# Designing a minibinder against a WD40 repeat domain-containing protein

The target is a WD40 repeat domain-containing protein from Eubacteriales.

Target sequence: MMNCIEMMDAFNSIQGWKVVTGFSVGGFEWLAFSKKDSSKMLIISSQKITEIDCSTGMLEECDADYDEEALIAYSDSLPDEELSLAGLYGGQLRQETESARVEVITSENHITKAFFYSEGKQTLIFDNYGFYTCGFSYDGNYFVLADDGGIYILKRV

Starting binder: GSRLKELGQTIRLYRSALRNGQYEEASVYAARIEALVAAIDEPEIVEMYDEVLRALRELEEEGNSEPYYVVLYDLEDKVKEVERR

Predicted starting complex, target first:
Amino acid sequence: MMNCIEMMDAFNSIQGWKVVTGFSVGGFEWLAFSKKDSSKMLIISSQKITEIDCSTGMLEECDADYDEEALIAYSDSLPDEELSLAGLYGGQLRQETESARVEVITSENHITKAFFYSEGKQTLIFDNYGFYTCGFSYDGNYFVLADDGGIYILKRV
Amino acid sequence: GSRLKELGQTIRLYRSALRNGQYEEASVYAARIEALVAAIDEPEIVEMYDEVLRALRELEEEGNSEPYYVVLYDLEDKVKEVERR
Repeated sequence: MMNCIEMMDAFNSIQGWKVVTGFSVGGFEWLAFSKKDSSKMLIISSQKITEIDCSTGMLEECDADYDEEALIAYSDSLPDEELSLAGLYGGQLRQETESARVEVITSENHITKAFFYSEGKQTLIFDNYGFYTCGFSYDGNYFVLADDGGIYILKRV
Repeated sequence: GSRLKELGQTIRLYRSALRNGQYEEASVYAARIEALVAAIDEPEIVEMYDEVLRALRELEEEGNSEPYYVVLYDLEDKVKEVERR
């Protein structure tokens, strides 16, 4: 099993990508990247709703209306945009860009492995229980992984 | 109902607390899970919760945590299944 220290070591080993932030989120449920502003991402937990600037890691609490069956959210901080959710029991983030991809394999005993591919190299970035989702922003410049421990954000450099 | 949704959310809060080493918070969530299972009183959920308790005793006696985590995730799946009926 990979703990958070081993995950950070793996992320830091990926050439062409930089860790922006990693933080705990109690009760993670959903996330969504903005299409209009590729640096912005909505995070929905049972405790609160926040927006993060993926380029800086800065968090701001906000409000949103969301539909877990339609996998859609509308955020007051990202007006006039229909956000596509990924997380708890559905949705999927972009899994491949021109420069990178992620492969996720979950076993019958609830253990997930995630492999990050970039510049011809494979990096194991997750091997544990409690995986929710991972993937790329619409412009391909940010990567997020969410698990029971929290959220990790990488930026392409 | 709303108690079923709260139970699922509380299970996820409990797991997050365990993952982040927040054991005092985890104890509070564990107590809430027990209360919610009793209040909901759905046979399939009670049965699955009994399996979680059995796995916890195995962890305490034998030190093997894998069965405990597996049945804990199975419990959340059961809660979701019952909620969707």

All structures and outcomes here are computed, and none comes from experiment.

## Design 1: N20->L, E66->P, Y69->E, K80->V

Relative to the starting design, the first running best, the predicted effect is a large drop in binding. In binder helix 1, N20 hydrogen-bonds to the backbone of target G149. Leucine rests against target S24 and G149 but has no polar group to make that bond. In helix 4, E69 and V80 still meet target Y129 and Y89, while P66 gives up a marginal contact. The missing bond is a plausible cost, though it is not tested alone.

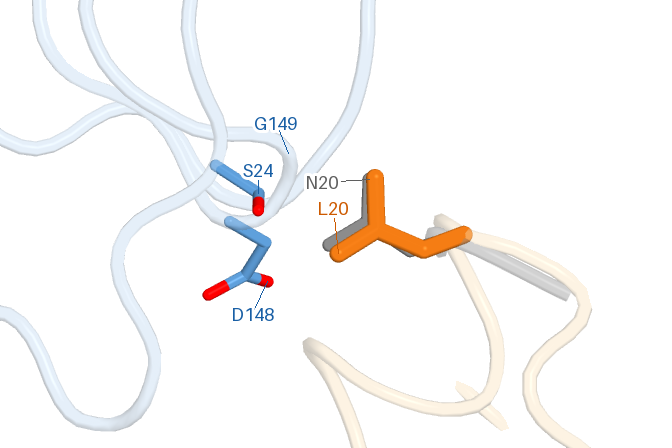
N20->L beside target S24, D148 and G149, with the old side chain gray, the new one orange and target residues blue. Throughout, dashed lines are the polar contacts of just the one model drawn; the text goes by what most predictions agree on, which may be fewer bonds.

## Design 2: R12->L, N20->H, V70->T, Y73->W

This variant should bind far less tightly than the running best. No reliable bound structure emerges, so only the old contacts offer clues. Binder R12 forms a salt bridge with target E29, which leucine cannot do. Binder Y73 lies against target H110, Y129 and G130 and hydrogen-bonds to D148 and the G130 backbone. Tryptophan is bulkier and lacks the hydroxyl, so it may fit poorly.

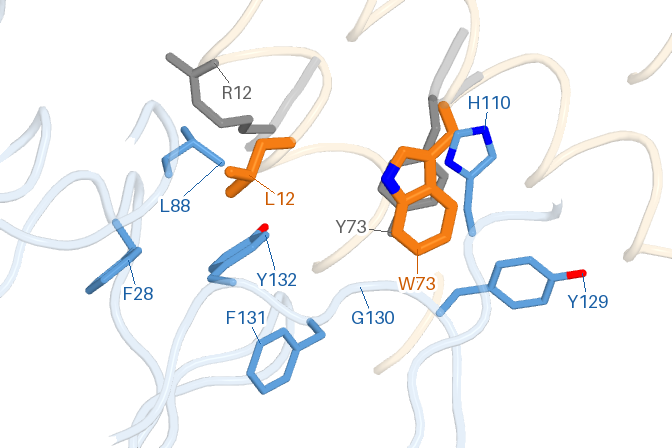
Y73->W and R12->L among target L88, H110, Y129, G130 and Y132.

## Design 3: K5->Y, Q9->N, K80->L

With the running best as the baseline, these edits lower predicted affinity. Binder position 5 trades a salt bridge with target E68 for a hydrogen bond to target E29. The shorter N9 bonds to target S46 instead of E29, and L80 stays against target Y89. Binder R12 also loses its salt bridge with E29, so weaker charge pairing at this acidic patch may contribute.

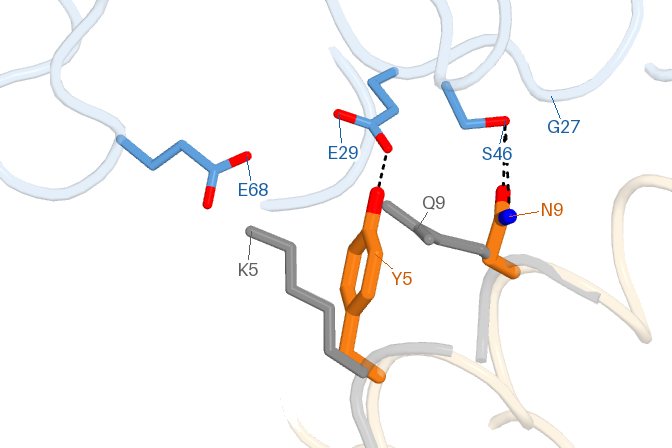
Q9->N and K5->Y near target E29, S46 and E68.

## Design 4: R15->E, N20->Y, V70->A, K80->Q

The computed effect on binding is a steep reduction, and the binder docks differently. Binder R15 normally pairs with target D148 and hydrogen-bonds to target Y132; glutamate would probably be repelled by that aspartate. In the new arrangement, E15, A70 and Q80 make no lasting contact, and Y20 sits against target M8, V19 and G22, having left G149.

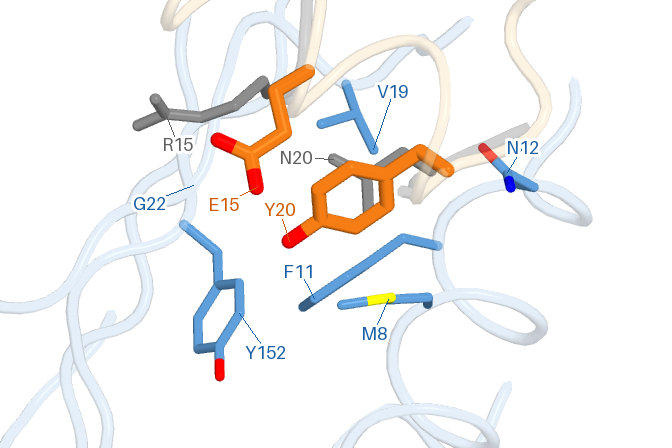
N20->Y and R15->E near target M8, N12, V19 and G22, with the old binder laid onto the new pose.

## Design 5: Q9->D, N20->S, Y73->Q

This variant is expected to bind much more weakly than the running best, and the model cannot place it with confidence. Glutamine removes the binder ring lying against target H110, Y129 and G130. Aspartate puts a negative charge near target E29, and serine may be too short to reach the target G149 backbone. Any of these could be responsible.

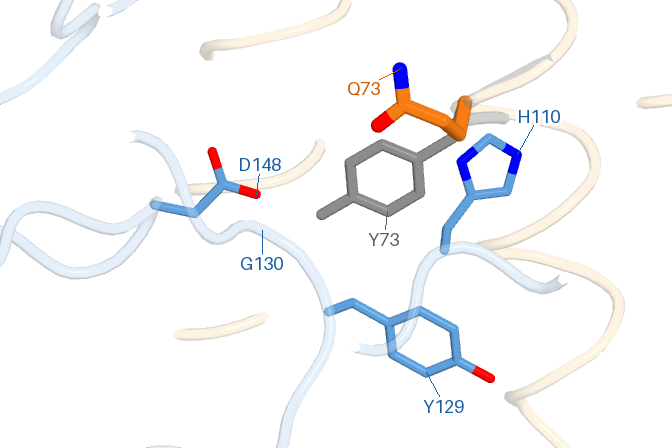
Y73->Q near target H110, Y129, G130 and D148, with the variant laid onto the earlier design's pose.

## Design 6: Y73->I, E76->R, D77->N

Against the running best, predicted affinity falls sharply, again without a dependable pose. All these edits lie in binder helix 4. Branched isoleucine offers neither the flat face nor the hydroxyl of Y73, and arginine replaces a glutamate that hydrogen-bonds to target Y89. Binder D77 only grazes target H110, so the other edits seem likelier causes.

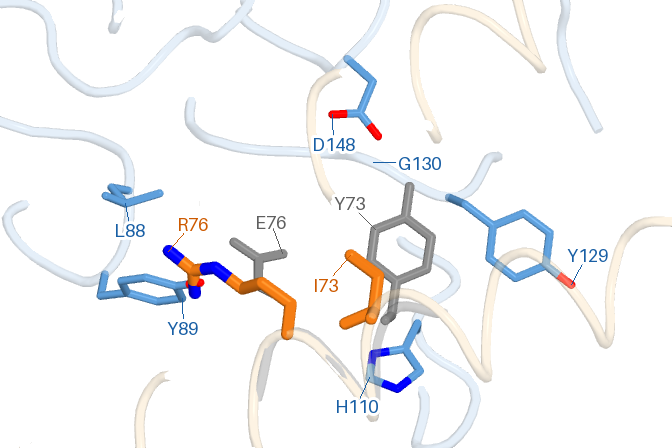
Y73->I and E76->R near target Y89, H110, Y129 and D148, with the variant laid onto the earlier design's pose.

## Design 7: S27->A, R32->Q, Y69->K, K80->H

The predicted effect of these edits is to improve binding, and the variant becomes the running best. Binder positions 27 and 32, in helix 2, make no lasting target contact. K69 and H80 lie against target Y129 and Y89, as their predecessors do. The new contacts arise elsewhere: binder R12 hydrogen-bonds to Y89, and binder E66 both bonds to and rests on Y129. This suggests a small adjustment in fit that cannot be assigned to one edit.

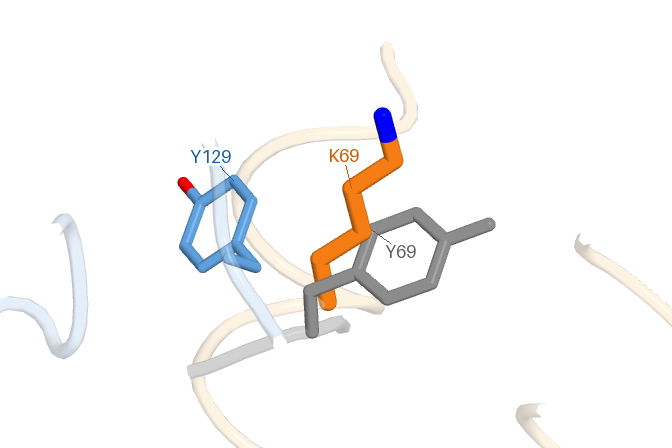
Y69->K beside target Y129.

## Design 8: R19->A, E25->D, E83->K

This variant should bind more tightly than the running best, and its edits are carried forward. Binder R19 gives up a salt bridge with target D147 and a hydrogen bond to the target Y129 backbone, leaving alanine against target D148. Positions 25 and 83 stay clear of the target.

Binder R12 exchanges its links to target E29 and Y89 for a bond to the F28 backbone. Binder R15 now rests on target Y132 instead of bonding to it, and binder D77 gains a backbone hydrogen bond with Y89. A small residue at 19 may let the helices settle differently, but the contacts do not clearly explain the gain.

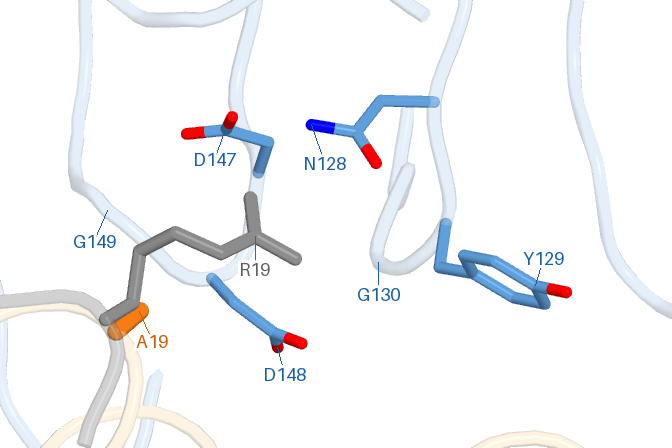
R19->A near target Y129, D147, D148 and G149.

## Design 9: N64->E, V71->A, E76->S

From the running best, these edits raise predicted affinity, and the variant takes its place. Binder E76 by now only leans on target Y89, whereas serine hydrogen-bonds to it, including through backbone. A short polar side chain may allow a closer approach. Binder R12 recovers its salt bridge with target E29 while leaving F28 and L88, and binder Q9 loses its bond to E29. Positions 64 and 71 have no lasting target contact but could act indirectly.

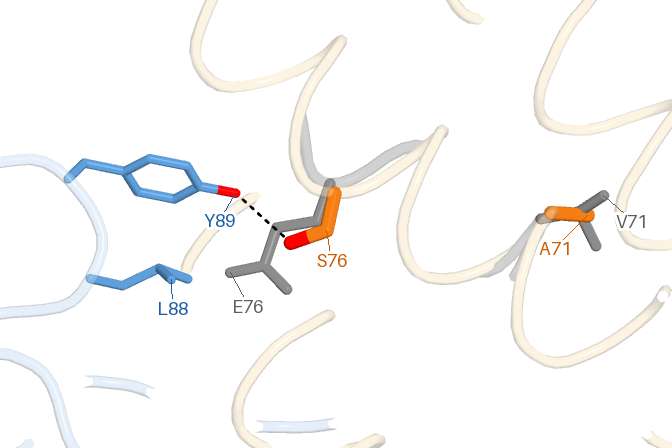
E76->S and V71->A, with target L88 and Y89.

## Design 10: S16->T, A19->E, V70->I, S76->K

The modelled result is a severe loss of binding relative to the running best, with no trustworthy pose. Binder S16 hydrogen-bonds to the backbones of target V25 and D148, where threonine's extra methyl may crowd it. E19 would bring a negative charge against D148, and lysine replaces the compact serine bonded to target Y89. Every edit adds bulk, so crowding is a reasonable guess.

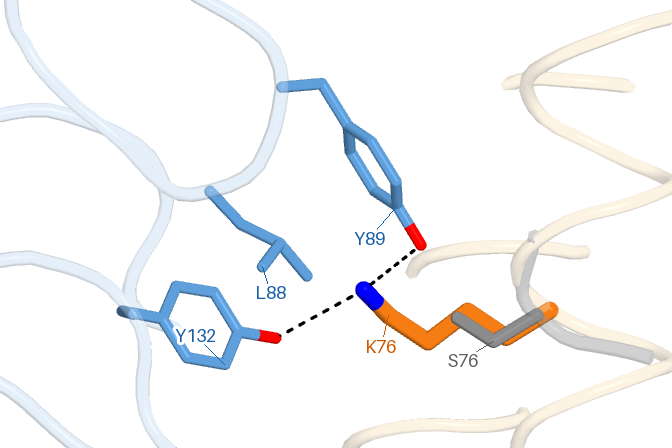
S76->K near target L88, Y89 and Y132.

## Design 11: E64->N, K69->Y, H80->F

This variant should bind about as well as the running best, which stays in place. Binder Y69 and F80 keep the contacts with target Y129 and Y89. Binder V70 gains contact with target N109, while binder R12 loses some packing and D77 its backbone bond with Y89. Positions 69 and 80 appear tolerant, which argues against crediting Y69->K alone for the gain in design 7.

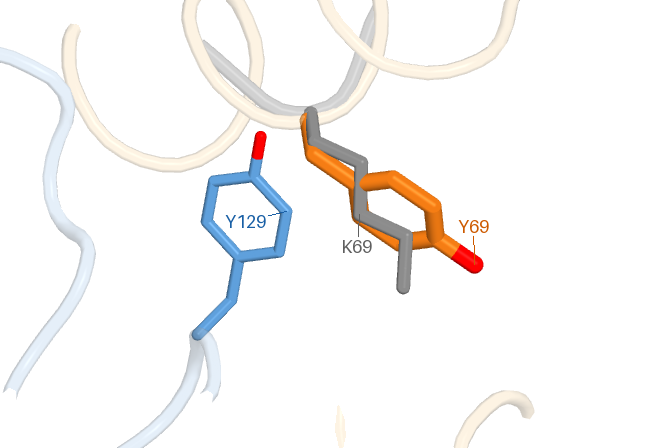
K69->Y beside target Y129.

## Design 12: Q9->R, R12->S, D77->N, H80->Y

Compared with the running best, predicted affinity goes down. Binder R9 takes over the salt bridge with target E29 and hydrogen-bonds to target Y66. S12 bonds to target Y132 and the F28 backbone but lacks arginine's packing. Binder N77 loses the bonds to target Y89, although Y80 still rests there, and binder S16 loses its bond to target V25. Relocating the salt bridge apparently does not offset these losses.

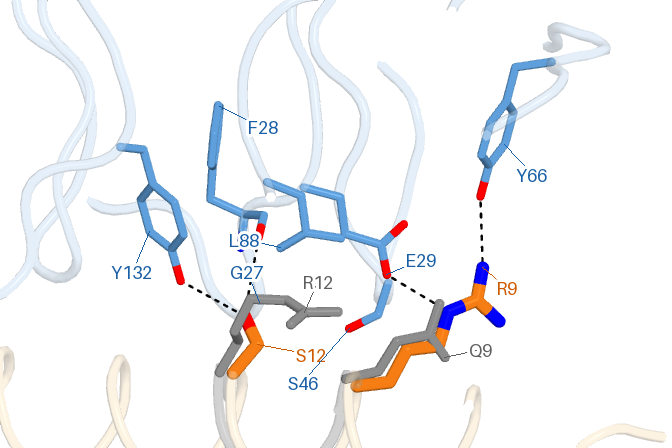
R12->S and Q9->R near target F28, E29, S46, Y66 and Y132.

## Design 13: Q9->S, L13->S, R54->S, H80->K

What these edits are predicted to do is weaken binding greatly relative to the running best. Binder L13 covers target G27 and Q47; serine hydrogen-bonds to both but offers little nonpolar surface. S9 hardly reaches the target, and binder K5 picks up the E29 salt bridge as R12 loses it. K80 still meets target Y89, and position 54 is outside the interface. Thinner packing along helix 1 is the likely cost.

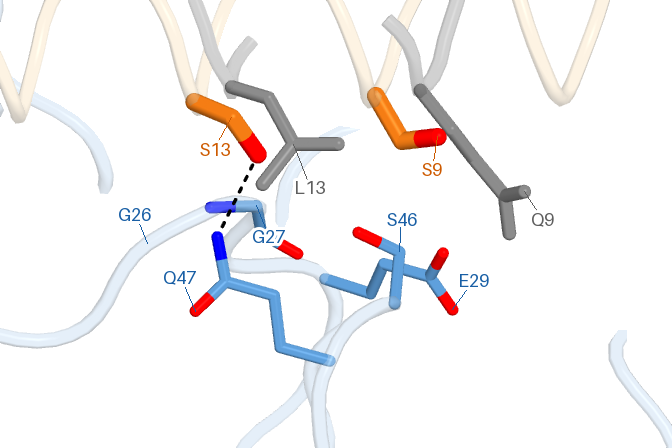
L13->S and Q9->S near target G27, E29, S46 and Q47.

## Design 14: R12->E, Y73->F, D74->A

This variant should bind far more weakly than the running best. Binder E12 contacts target Y132 but cannot pair with the like-charged target E29. F73 keeps the ring's packing while losing the hydrogen bond to target D148, and A74 loses the bond to target H110. Binder R15 also parts from D148 and Y132. Keeping the ring is evidently not enough when so much polar contact goes.

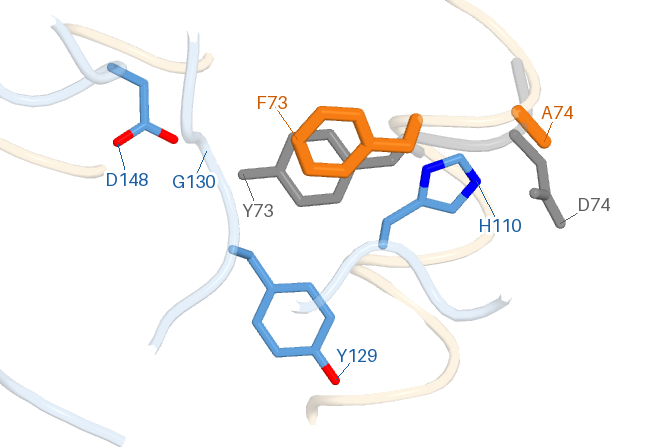
Y73->F and D74->A near target H110, Y129, G130 and D148.

## Design 15: K5->H, Q9->K, L13->M, R15->Y

With the running best as the baseline, computed affinity is lower. Binder H5 and Y15 still touch target E68 and D148, but neither forms a salt bridge, and K9 meets target E29 without making one. M13 shifts from target G27 and Q47 to S46. Binder S16 loses its bond to the D148 backbone, while Y73 gains one to target G130. The lost charge pairs probably contribute.

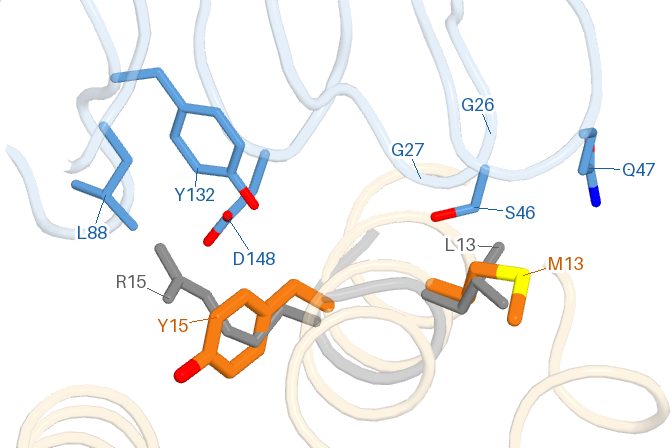
L13->M and R15->Y near target G27, S46, Q47, Y132 and D148.

## The overall best design

Design 9, which accumulates the edits of designs 7, 8 and 9, is the overall best. It has a confidently modelled interface and is predicted to bind far better than the starting design.

Final binder: GSRLKELGQTIRLYRSALANGQYEDAAVYAAQIEALVAAIDEPEIVEMYDEVLRALRELEEEGESEPYKVALYDLSDKVHEVKRR

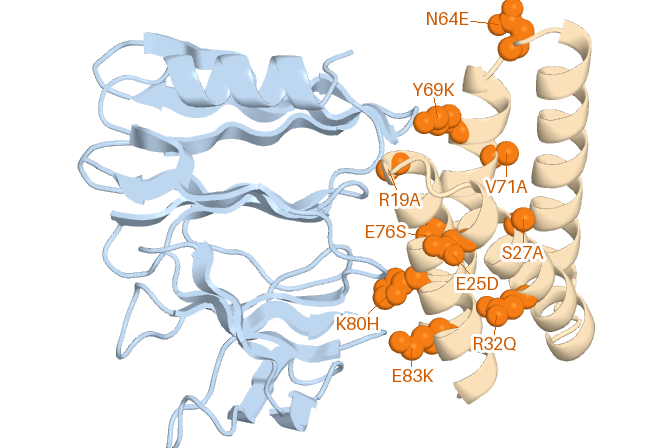
The whole final complex, with the target pale blue, the binder pale orange and side chains that differ from the start as orange spheres.

## What this target wants from a binder

The predictions favor an interface carried by binder helices 1 and 4, though grouped edits make each positional preference an inference. Helix 1 does best with positive side chains facing the target's acids: K5 at E68, R12 at E29 and R15 at D148. Binder Q9 rests on target S46, and nonpolar L13 covers target G27 and Q47. Compact, polar S16 and N20 bond to the target backbone at V25, D148 and G149, and alanine suffices at 19.

In helix 4, the predictions favor tyrosine at 73, with its ring against target H110, Y129 and G130 and a hydrogen bond to D148. Binder D74 bonds to H110, while S76 and D77 bond to target Y89. Positions 69 and 80 accept varied side chains against target Y129 and Y89.

The changes to avoid, each seen only in designs predicted to bind more weakly, are acidic residues at binder positions 9, 12, 15 or 19, serine at 13, long basic residues at 76, and replacements for R12, R15, N20 or Y73.